# Shaping a nanobody against a FeoA-like protein

The starting design is a nanobody that rests its three CDR loops and part of its framework against a ferrous iron transporter FeoA-like domain-containing protein from Chloroflexota. All structures and outcomes here are computed predictions, untested by experiment.

Target sequence: MKQESTSPSNTLPLSLTPQGETVLIEQIRGGKKMRQRLMDLGLNQGARIRIIKNEMPGPLIIAVKKDGRLALGRGMSQKIMVTLVREDNPSGEK

Starting nanobody, numbered sequentially along the chain: DVQLQASGGGSVQAGGSLRLSCVASQNIFDMATVGWYRQVPGSQRERVALIYQTLITYAGSVEGRFTISRDNAKNSIYLQMNNLKPEDSAVYYCRAFRGRTYWGQGTQVTVSS

The two are predicted to dock like this:
Amino acid sequence: MKQESTSPSNTLPLSLTPQGETVLIEQIRGGKKMRQRLMDLGLNQGARIRIIKNEMPGPLIIAVKKDGRLALGRGMSQKIMVTLVREDNPSGEK
Amino acid sequence: DVQLQASGGGSVQAGGSLRLSCVASQNIFDMATVGWYRQVPGSQRERVALIYQTLITYAGSVEGRFTISRDNAKNSIYLQMNNLKPEDSAVYYCRAFRGRTYWGQGTQVTVSS
């Protein structure tokens, strides 16, 4: 039982985030070069992304910003830590 | 091949409680992202609760009333639903994700006012 797990351990790897979920990027586990490359693609800390397709085999497909879709390799997606967006609007994803 | 079997739905009056169960045919839950989702006719499935390792998260509309739990020895996850409201009426589904998505069949929850 963990009394302090409510906030700092709220993350999971993007690679393990189920299809259809919306998440915020909390941390990128990688060197400065990798973080910069991901930021250039719009995958910076605080970015909101949605999982379009996450089924093996194959790349992870995500939606970034308005209509941008990206294919990410599994190695890179394992290094992106995210939090699940809480539903403040409970409707089924209008 | 993994199969999920959800059960425990039923009819209950507002303020009541139900406990949903989801049993996997194999020991998958301790290494998967697992959760409960619900769907009303005409809407998409929405996440109710999710477990990844020690991370547990709830939809805002059920937080404080619902509790998800996992028993890896029984290959099962549960959803304890307390203080039920008519808006909780839906078909509830369990899901496990580990490289592939596995859905249980739905179990109907109906809450009368």

The binder's Thr33, Leu50, Arg95 and Phe97 surround the target's Pro18, while binder Tyr52 covers a neighbouring hydrophobic patch. Charge matches too: binder Arg47 and Arg95 pair with target Glu21, and binder Glu63 with target Arg86. This design is the first template, and a variant takes over only by improving on it.

## 1. L50Y + L55Q + R95L

What happens when two CDR2 leucines and a CDR3 arginine change together? The modelled interface deteriorates sharply. In the template, Leu50 touches target Pro18 and Leu84, Leu55 meets target Asn10, and Arg95 bonds to target Gln19 and Glu21. The variant cannot be placed reliably, and no single replacement can be blamed.

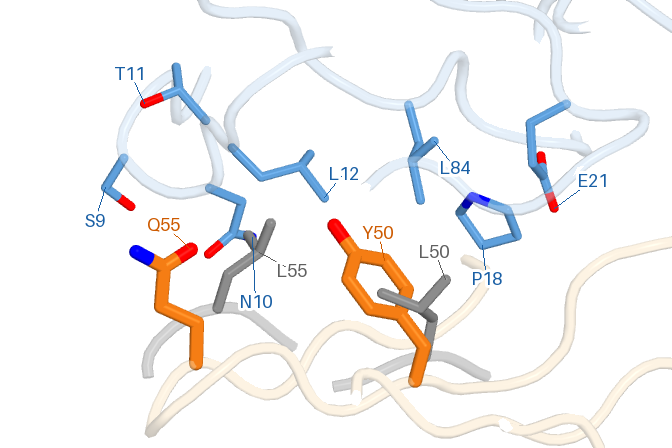
L50Y and L55Q, with old side chains gray, new ones orange, and target residues including Asn10, Pro18 and Leu84 blue. Here and below, any dashes link polar atoms that lie close in one sampled model; the text goes by what most predictions agree on, which may be fewer bonds.

## 2. G99S

How does serine fare in place of this CDR3 glycine? It is predicted to be tolerated. The backbone hydrogen bond to target Met56 persists, and serine adds contact with that residue without evident benefit. The template stays.

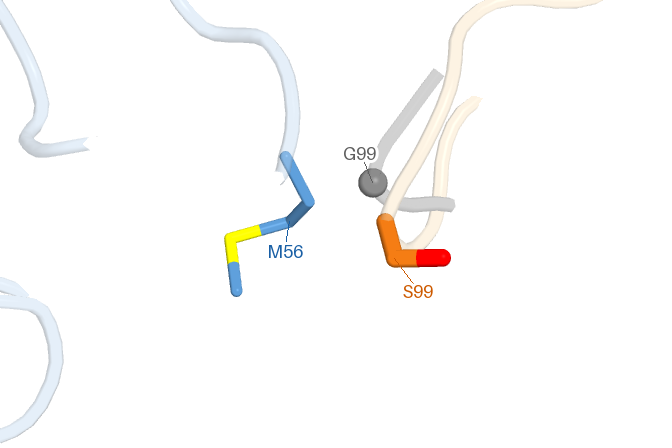
G99S beside target Met56.

## 3. Y52M

Can methionine stand in for Tyr52 in CDR2? The replacement is predicted to impair binding. Tyrosine lies against target Leu12, Pro13 and Leu16, whereas the variant has no dependable placement. A flexible chain may cover this patch less well than a flat ring.

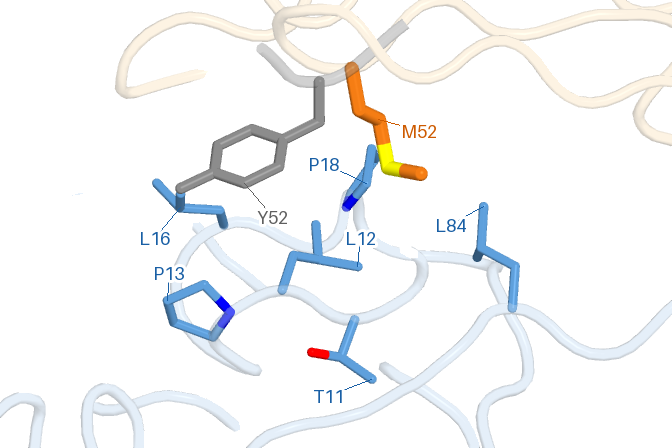
Y52M near target Leu12, Pro13 and Leu16.

## 4. G99Y

What about tyrosine at binder position 99? The modelled interaction is essentially unchanged, so glycine stays. The backbone bond to target Met56 survives the added bulk, although binder Thr101 loses its hydrogen bonds to target Glu55.

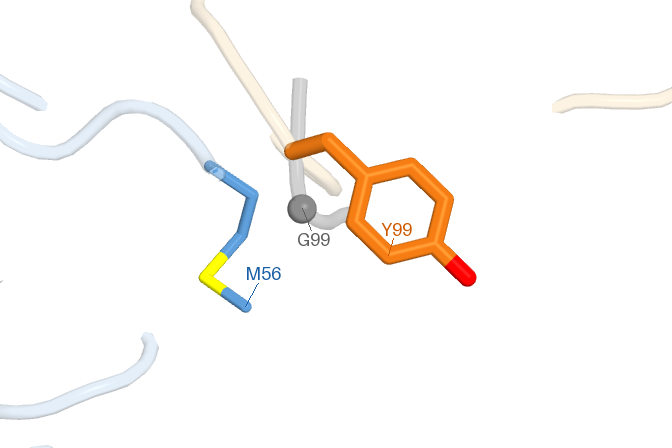
G99Y beside target Met56.

## 5. Y58F

Does the hydroxyl of CDR2's Tyr58 matter? Its removal is predicted to be tolerated, without changing the template. Tyrosine only grazes target Arg86 and phenylalanine makes no lasting contact, so little seems at stake. Binder Leu55 also picks up contact with target Thr11.

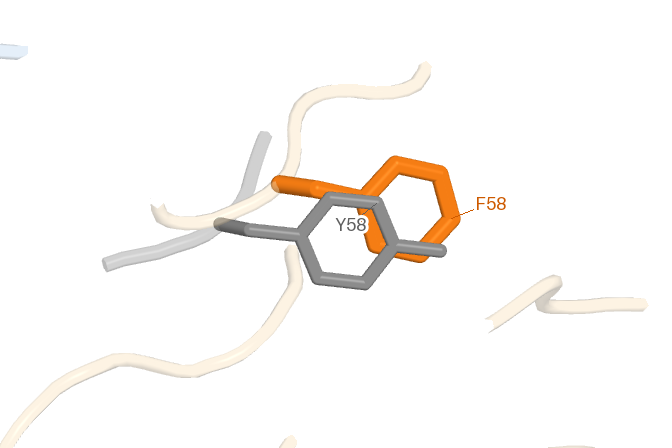
Y58F, with no target residue close enough to draw.

## 6. F97N

Suppose Phe97 in CDR3 becomes asparagine: what follows? The modelled interaction gets much weaker. The ring lies across target Leu16, Thr17, Pro18 and Asn54, and without it no trustworthy arrangement emerges. A small amide probably cannot supply that broad surface.

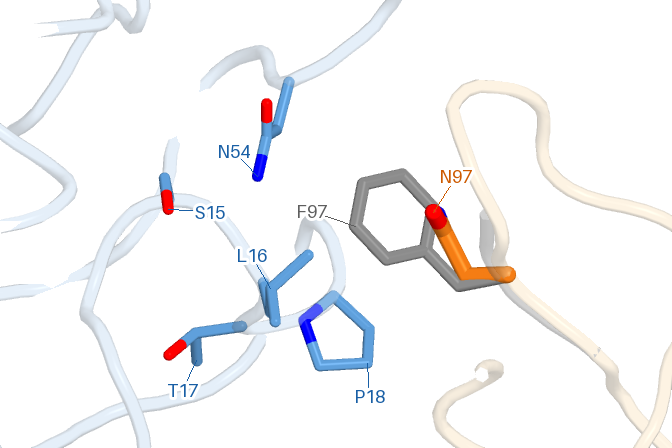
F97N superimposed on the template's pose, near target Leu16, Pro18 and Asn54.

## 7. Y52F + L55Y + F97H

What comes of altering two rings and introducing another? The combination is predicted to improve binding and becomes the template. Binder Phe52 keeps tyrosine's hydrophobic contacts. Where Leu55 reached only target Asn10, Tyr55 also meets target Thr11, Leu12, Thr83 and Leu84, hydrogen bonding to the backbone of the last. Binder His97 gives up target Thr17 but gains a hydrogen bond to target Asn54. Tyr55's reach from loop to strand is a plausible cause, though this variant does not isolate it.

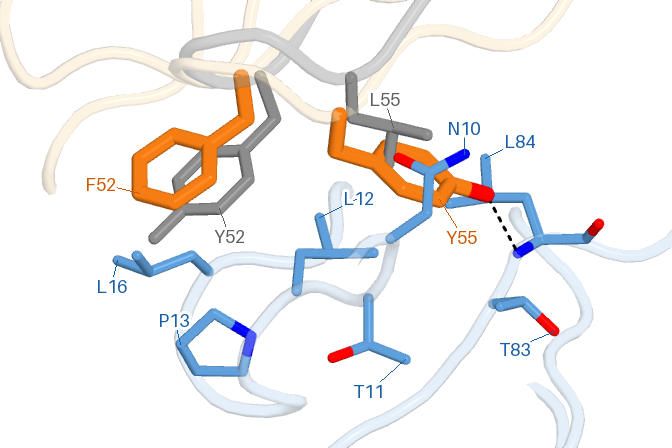
L55Y and Y52F among target Asn10, Leu12, Leu16 and Leu84.

## 8. F52M + Y55W

Would methionine and tryptophan suit these CDR2 positions? The pair is predicted to be severely damaging. The template's rings both lean on target Leu12, but the variant's position is uncertain. Methionine fits the earlier pattern at 52; tryptophan's own effect remains unknown.

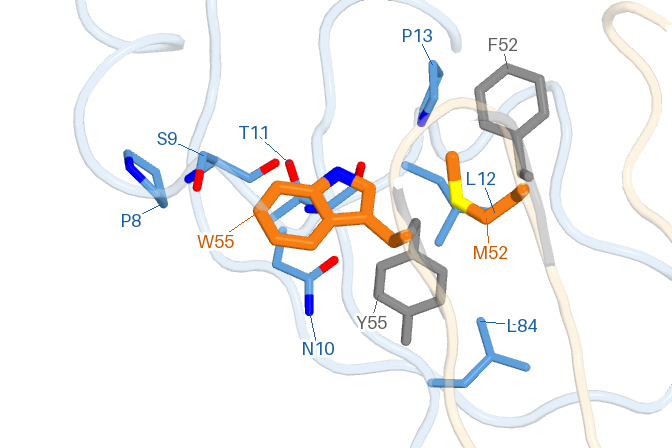
Y55W and F52M overlaid on the template's pose, near target Asn10, Leu12 and Pro13.

## 9. Y55R + T101R

How do added arginines in CDR2 and CDR3 behave? The modelled interface deteriorates greatly. In the template, Tyr55 hydrogen bonds to target Leu84 and Thr101 to target Glu55. Arginine might seem a natural partner for that glutamate, but no credible complex forms to show either replacement's role.

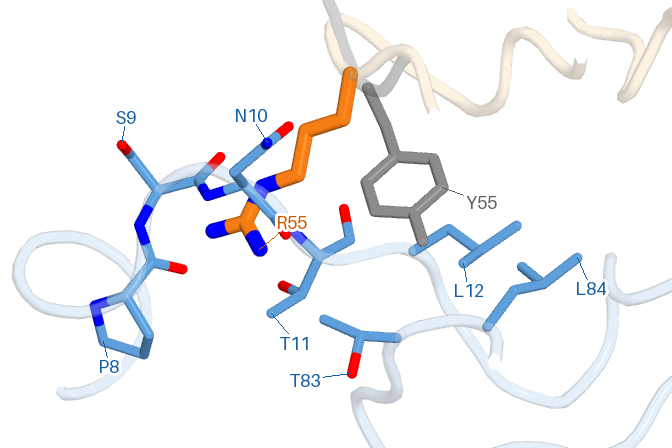
Y55R laid onto the template's pose, near target Asn10, Thr83 and Leu84.

## 10. A59V + G99Q

What if two small binder residues grow? The modelled interaction gets stronger, and both replacements are carried forward. Unlike alanine, CDR2's Val59 reaches target Asp88, while Gln99 keeps the backbone bond to target Met56 and also rests against it. In the binder's framework, Gly60 and Ser61 gain hydrogen bonds to target Arg86 and Asp88, respectively. These additions may outweigh the lost bond between binder Thr101's side chain and target Glu55, but the credit cannot be divided.

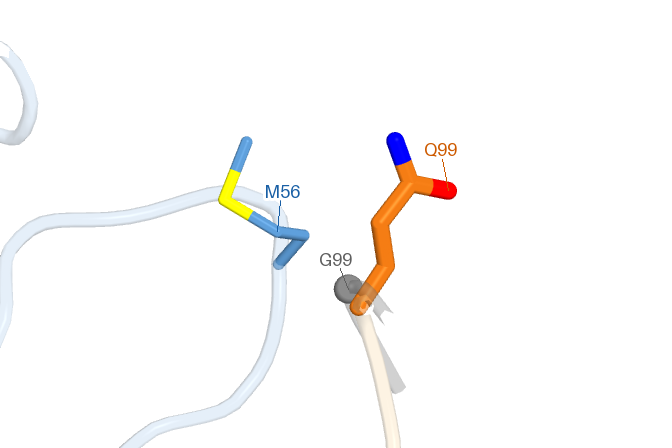
G99Q beside target Met56.

## 11. Y58D

What does a negative charge do at binder position 58? It is predicted to impair binding. Aspartate turns a glancing contact with target Arg86 into a salt bridge, but binder Gly60, Ser61 and Glu63 lose their bonds to target Arg86 and Asp88. The new pairing apparently displaces a more valuable network.

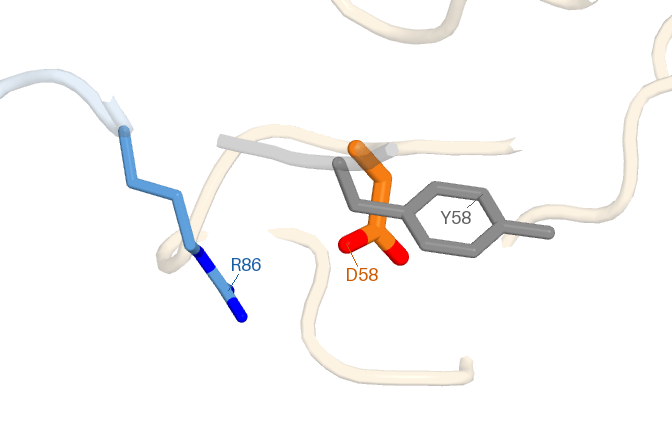
Y58D beside target Arg86.

## 12. Y55I

Can isoleucine do the job of binder Tyr55? The modelled interaction gets far weaker. Contact shrinks to target Asn10 alone, and the hydrogen bond to target Leu84 disappears. This single replacement suggests that tyrosine's reach and polar tip offer more than hydrophobicity alone.

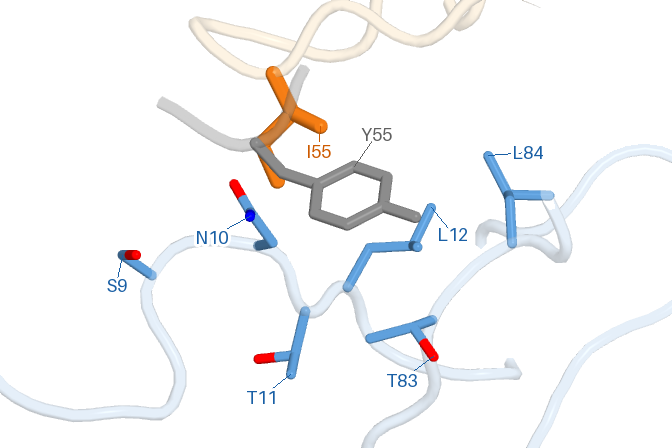
Y55I near target Asn10, Leu12 and Leu84.

## 13. T101S

Does removing a methyl group from Thr101 in CDR3 make a difference? It is predicted to be advantageous, and serine joins the template. Threonine's backbone bond to target Glu55 gives way to a faint touch on target Pro18. These contacts do not explain the gain.

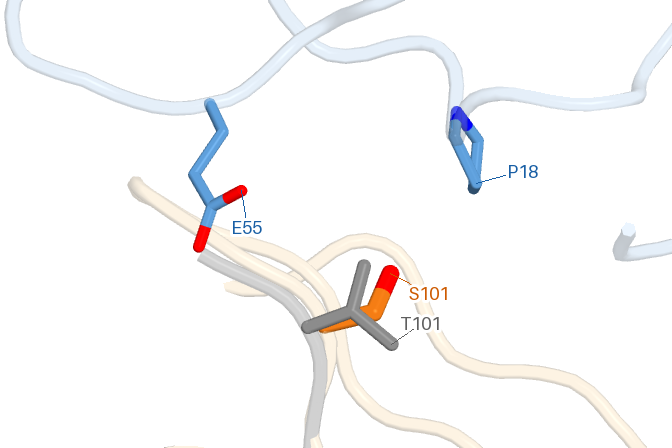
T101S with target Pro18 and Glu55.

## 14. T33Y + F52I + T57I

What follows from a tyrosine in CDR1 and two isoleucines in CDR2? The modelled interface deteriorates markedly, and the nanobody sits differently. Binder position 33 trades its hydrogen bond to the backbone of target Leu16 for one to target Glu93. Binder Ile52 misses target Leu12 and Pro13, and position 57 moves from skimming target Leu84 and Arg86 to touching Asn10. Any of the replacements could drive the shift.

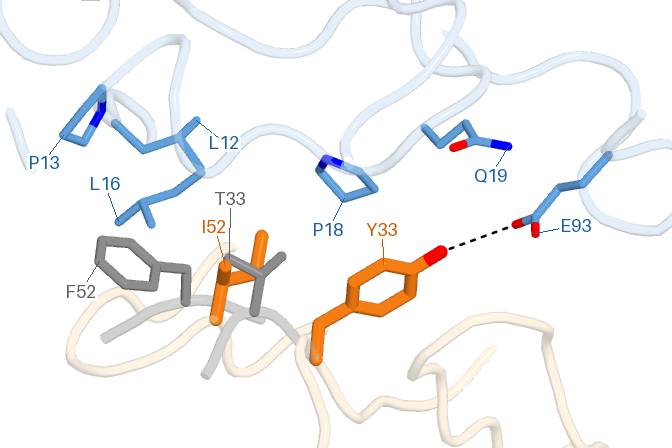
F52I and T33Y among target Leu12, Leu16, Pro18 and Glu93.

## 15. R95V + H97F + S101M

How does a more hydrophobic CDR3 fare? It is predicted to impair binding greatly. Binder Val95 loses arginine's hold on target Pro18 and the Gln19 backbone. Phe97 exchanges target Pro18 for Thr17, although Met101 meets that proline more fully than serine did. Binder Gly60 and Ser61 also lose their hydrogen bonds. Arginine's removal is a reasonable suspect, but is never tested alone.

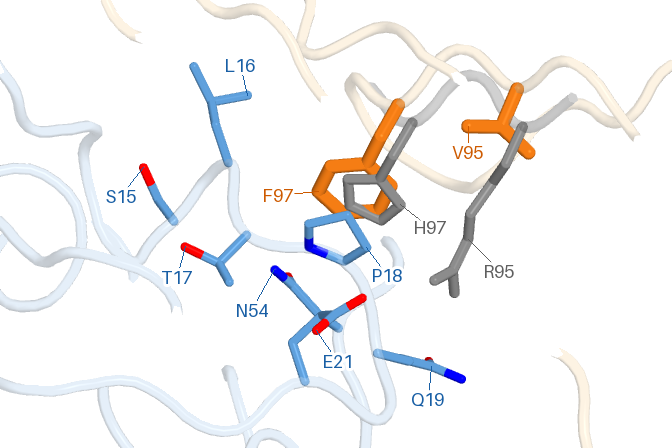
H97F and R95V near target Leu16, Pro18, Gln19 and Asn54.

## 16. T33K + L50M + Y55F

What about lysine in CDR1, with methionine and phenylalanine in CDR2? The combination is predicted to be highly damaging, leaving no reliable placement. It alters binder Thr33 and Leu50, both against target Pro18, and removes the hydroxyl that links Tyr55 to target Leu84. The separate costs are unknown.

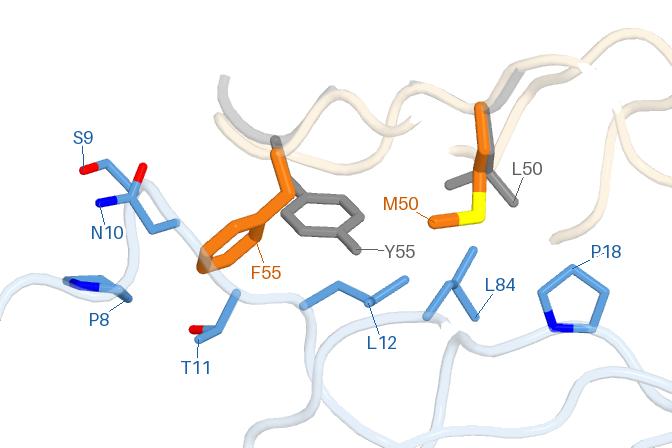
Y55F and L50M superimposed on the template's pose, near target Asn10, Pro18 and Leu84.

## The resulting design

The best design is variant 13, carrying Y52F + L55Y + A59V + F97H + G99Q + T101S. Its interface is modelled with confidence, and its predicted binding is far better than at the start.

Final sequence: DVQLQASGGGSVQAGGSLRLSCVASQNIFDMATVGWYRQVPGSQRERVALIFQTYITYVGSVEGRFTISRDNAKNSIYLQMNNLKPEDSAVYYCRAHRQRSYWGQGTQVTVSS

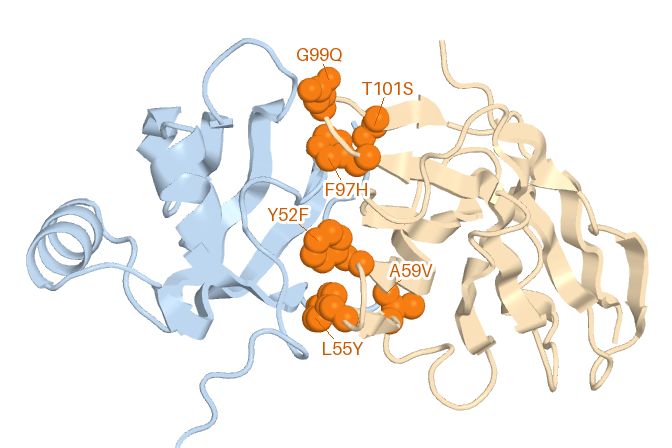
The whole final complex, with the target pale blue, the binder pale orange and side chains that differ from the start as orange spheres.

What, then, does this target want? The predictions favor rings over its Asn10 to Pro18 stretch: phenylalanine or tyrosine at binder position 52, histidine or phenylalanine at 97, and tyrosine at 55, where it can reach the backbone of target Leu84. They favor keeping binder Thr33, Leu50 and Arg95 around target Pro18, although these change only in combinations.

Polar contacts frame that core. In the final model, binder Tyr37 and Arg47 hold target Glu21, binder Arg100 pairs with target Glu55, and binder Gly60, Ser61 and Glu63 engage the target's Arg86 to Asp88 stretch alongside Val59. Binder position 99 bonds through its backbone and accepts varied side chains, while serine is preferred to threonine at 101.

The predictions argue against non-aromatic residues at binder positions 52, 55 and 97, and against an aspartate at 58 that gains a salt bridge at the expense of its neighbours' bonds.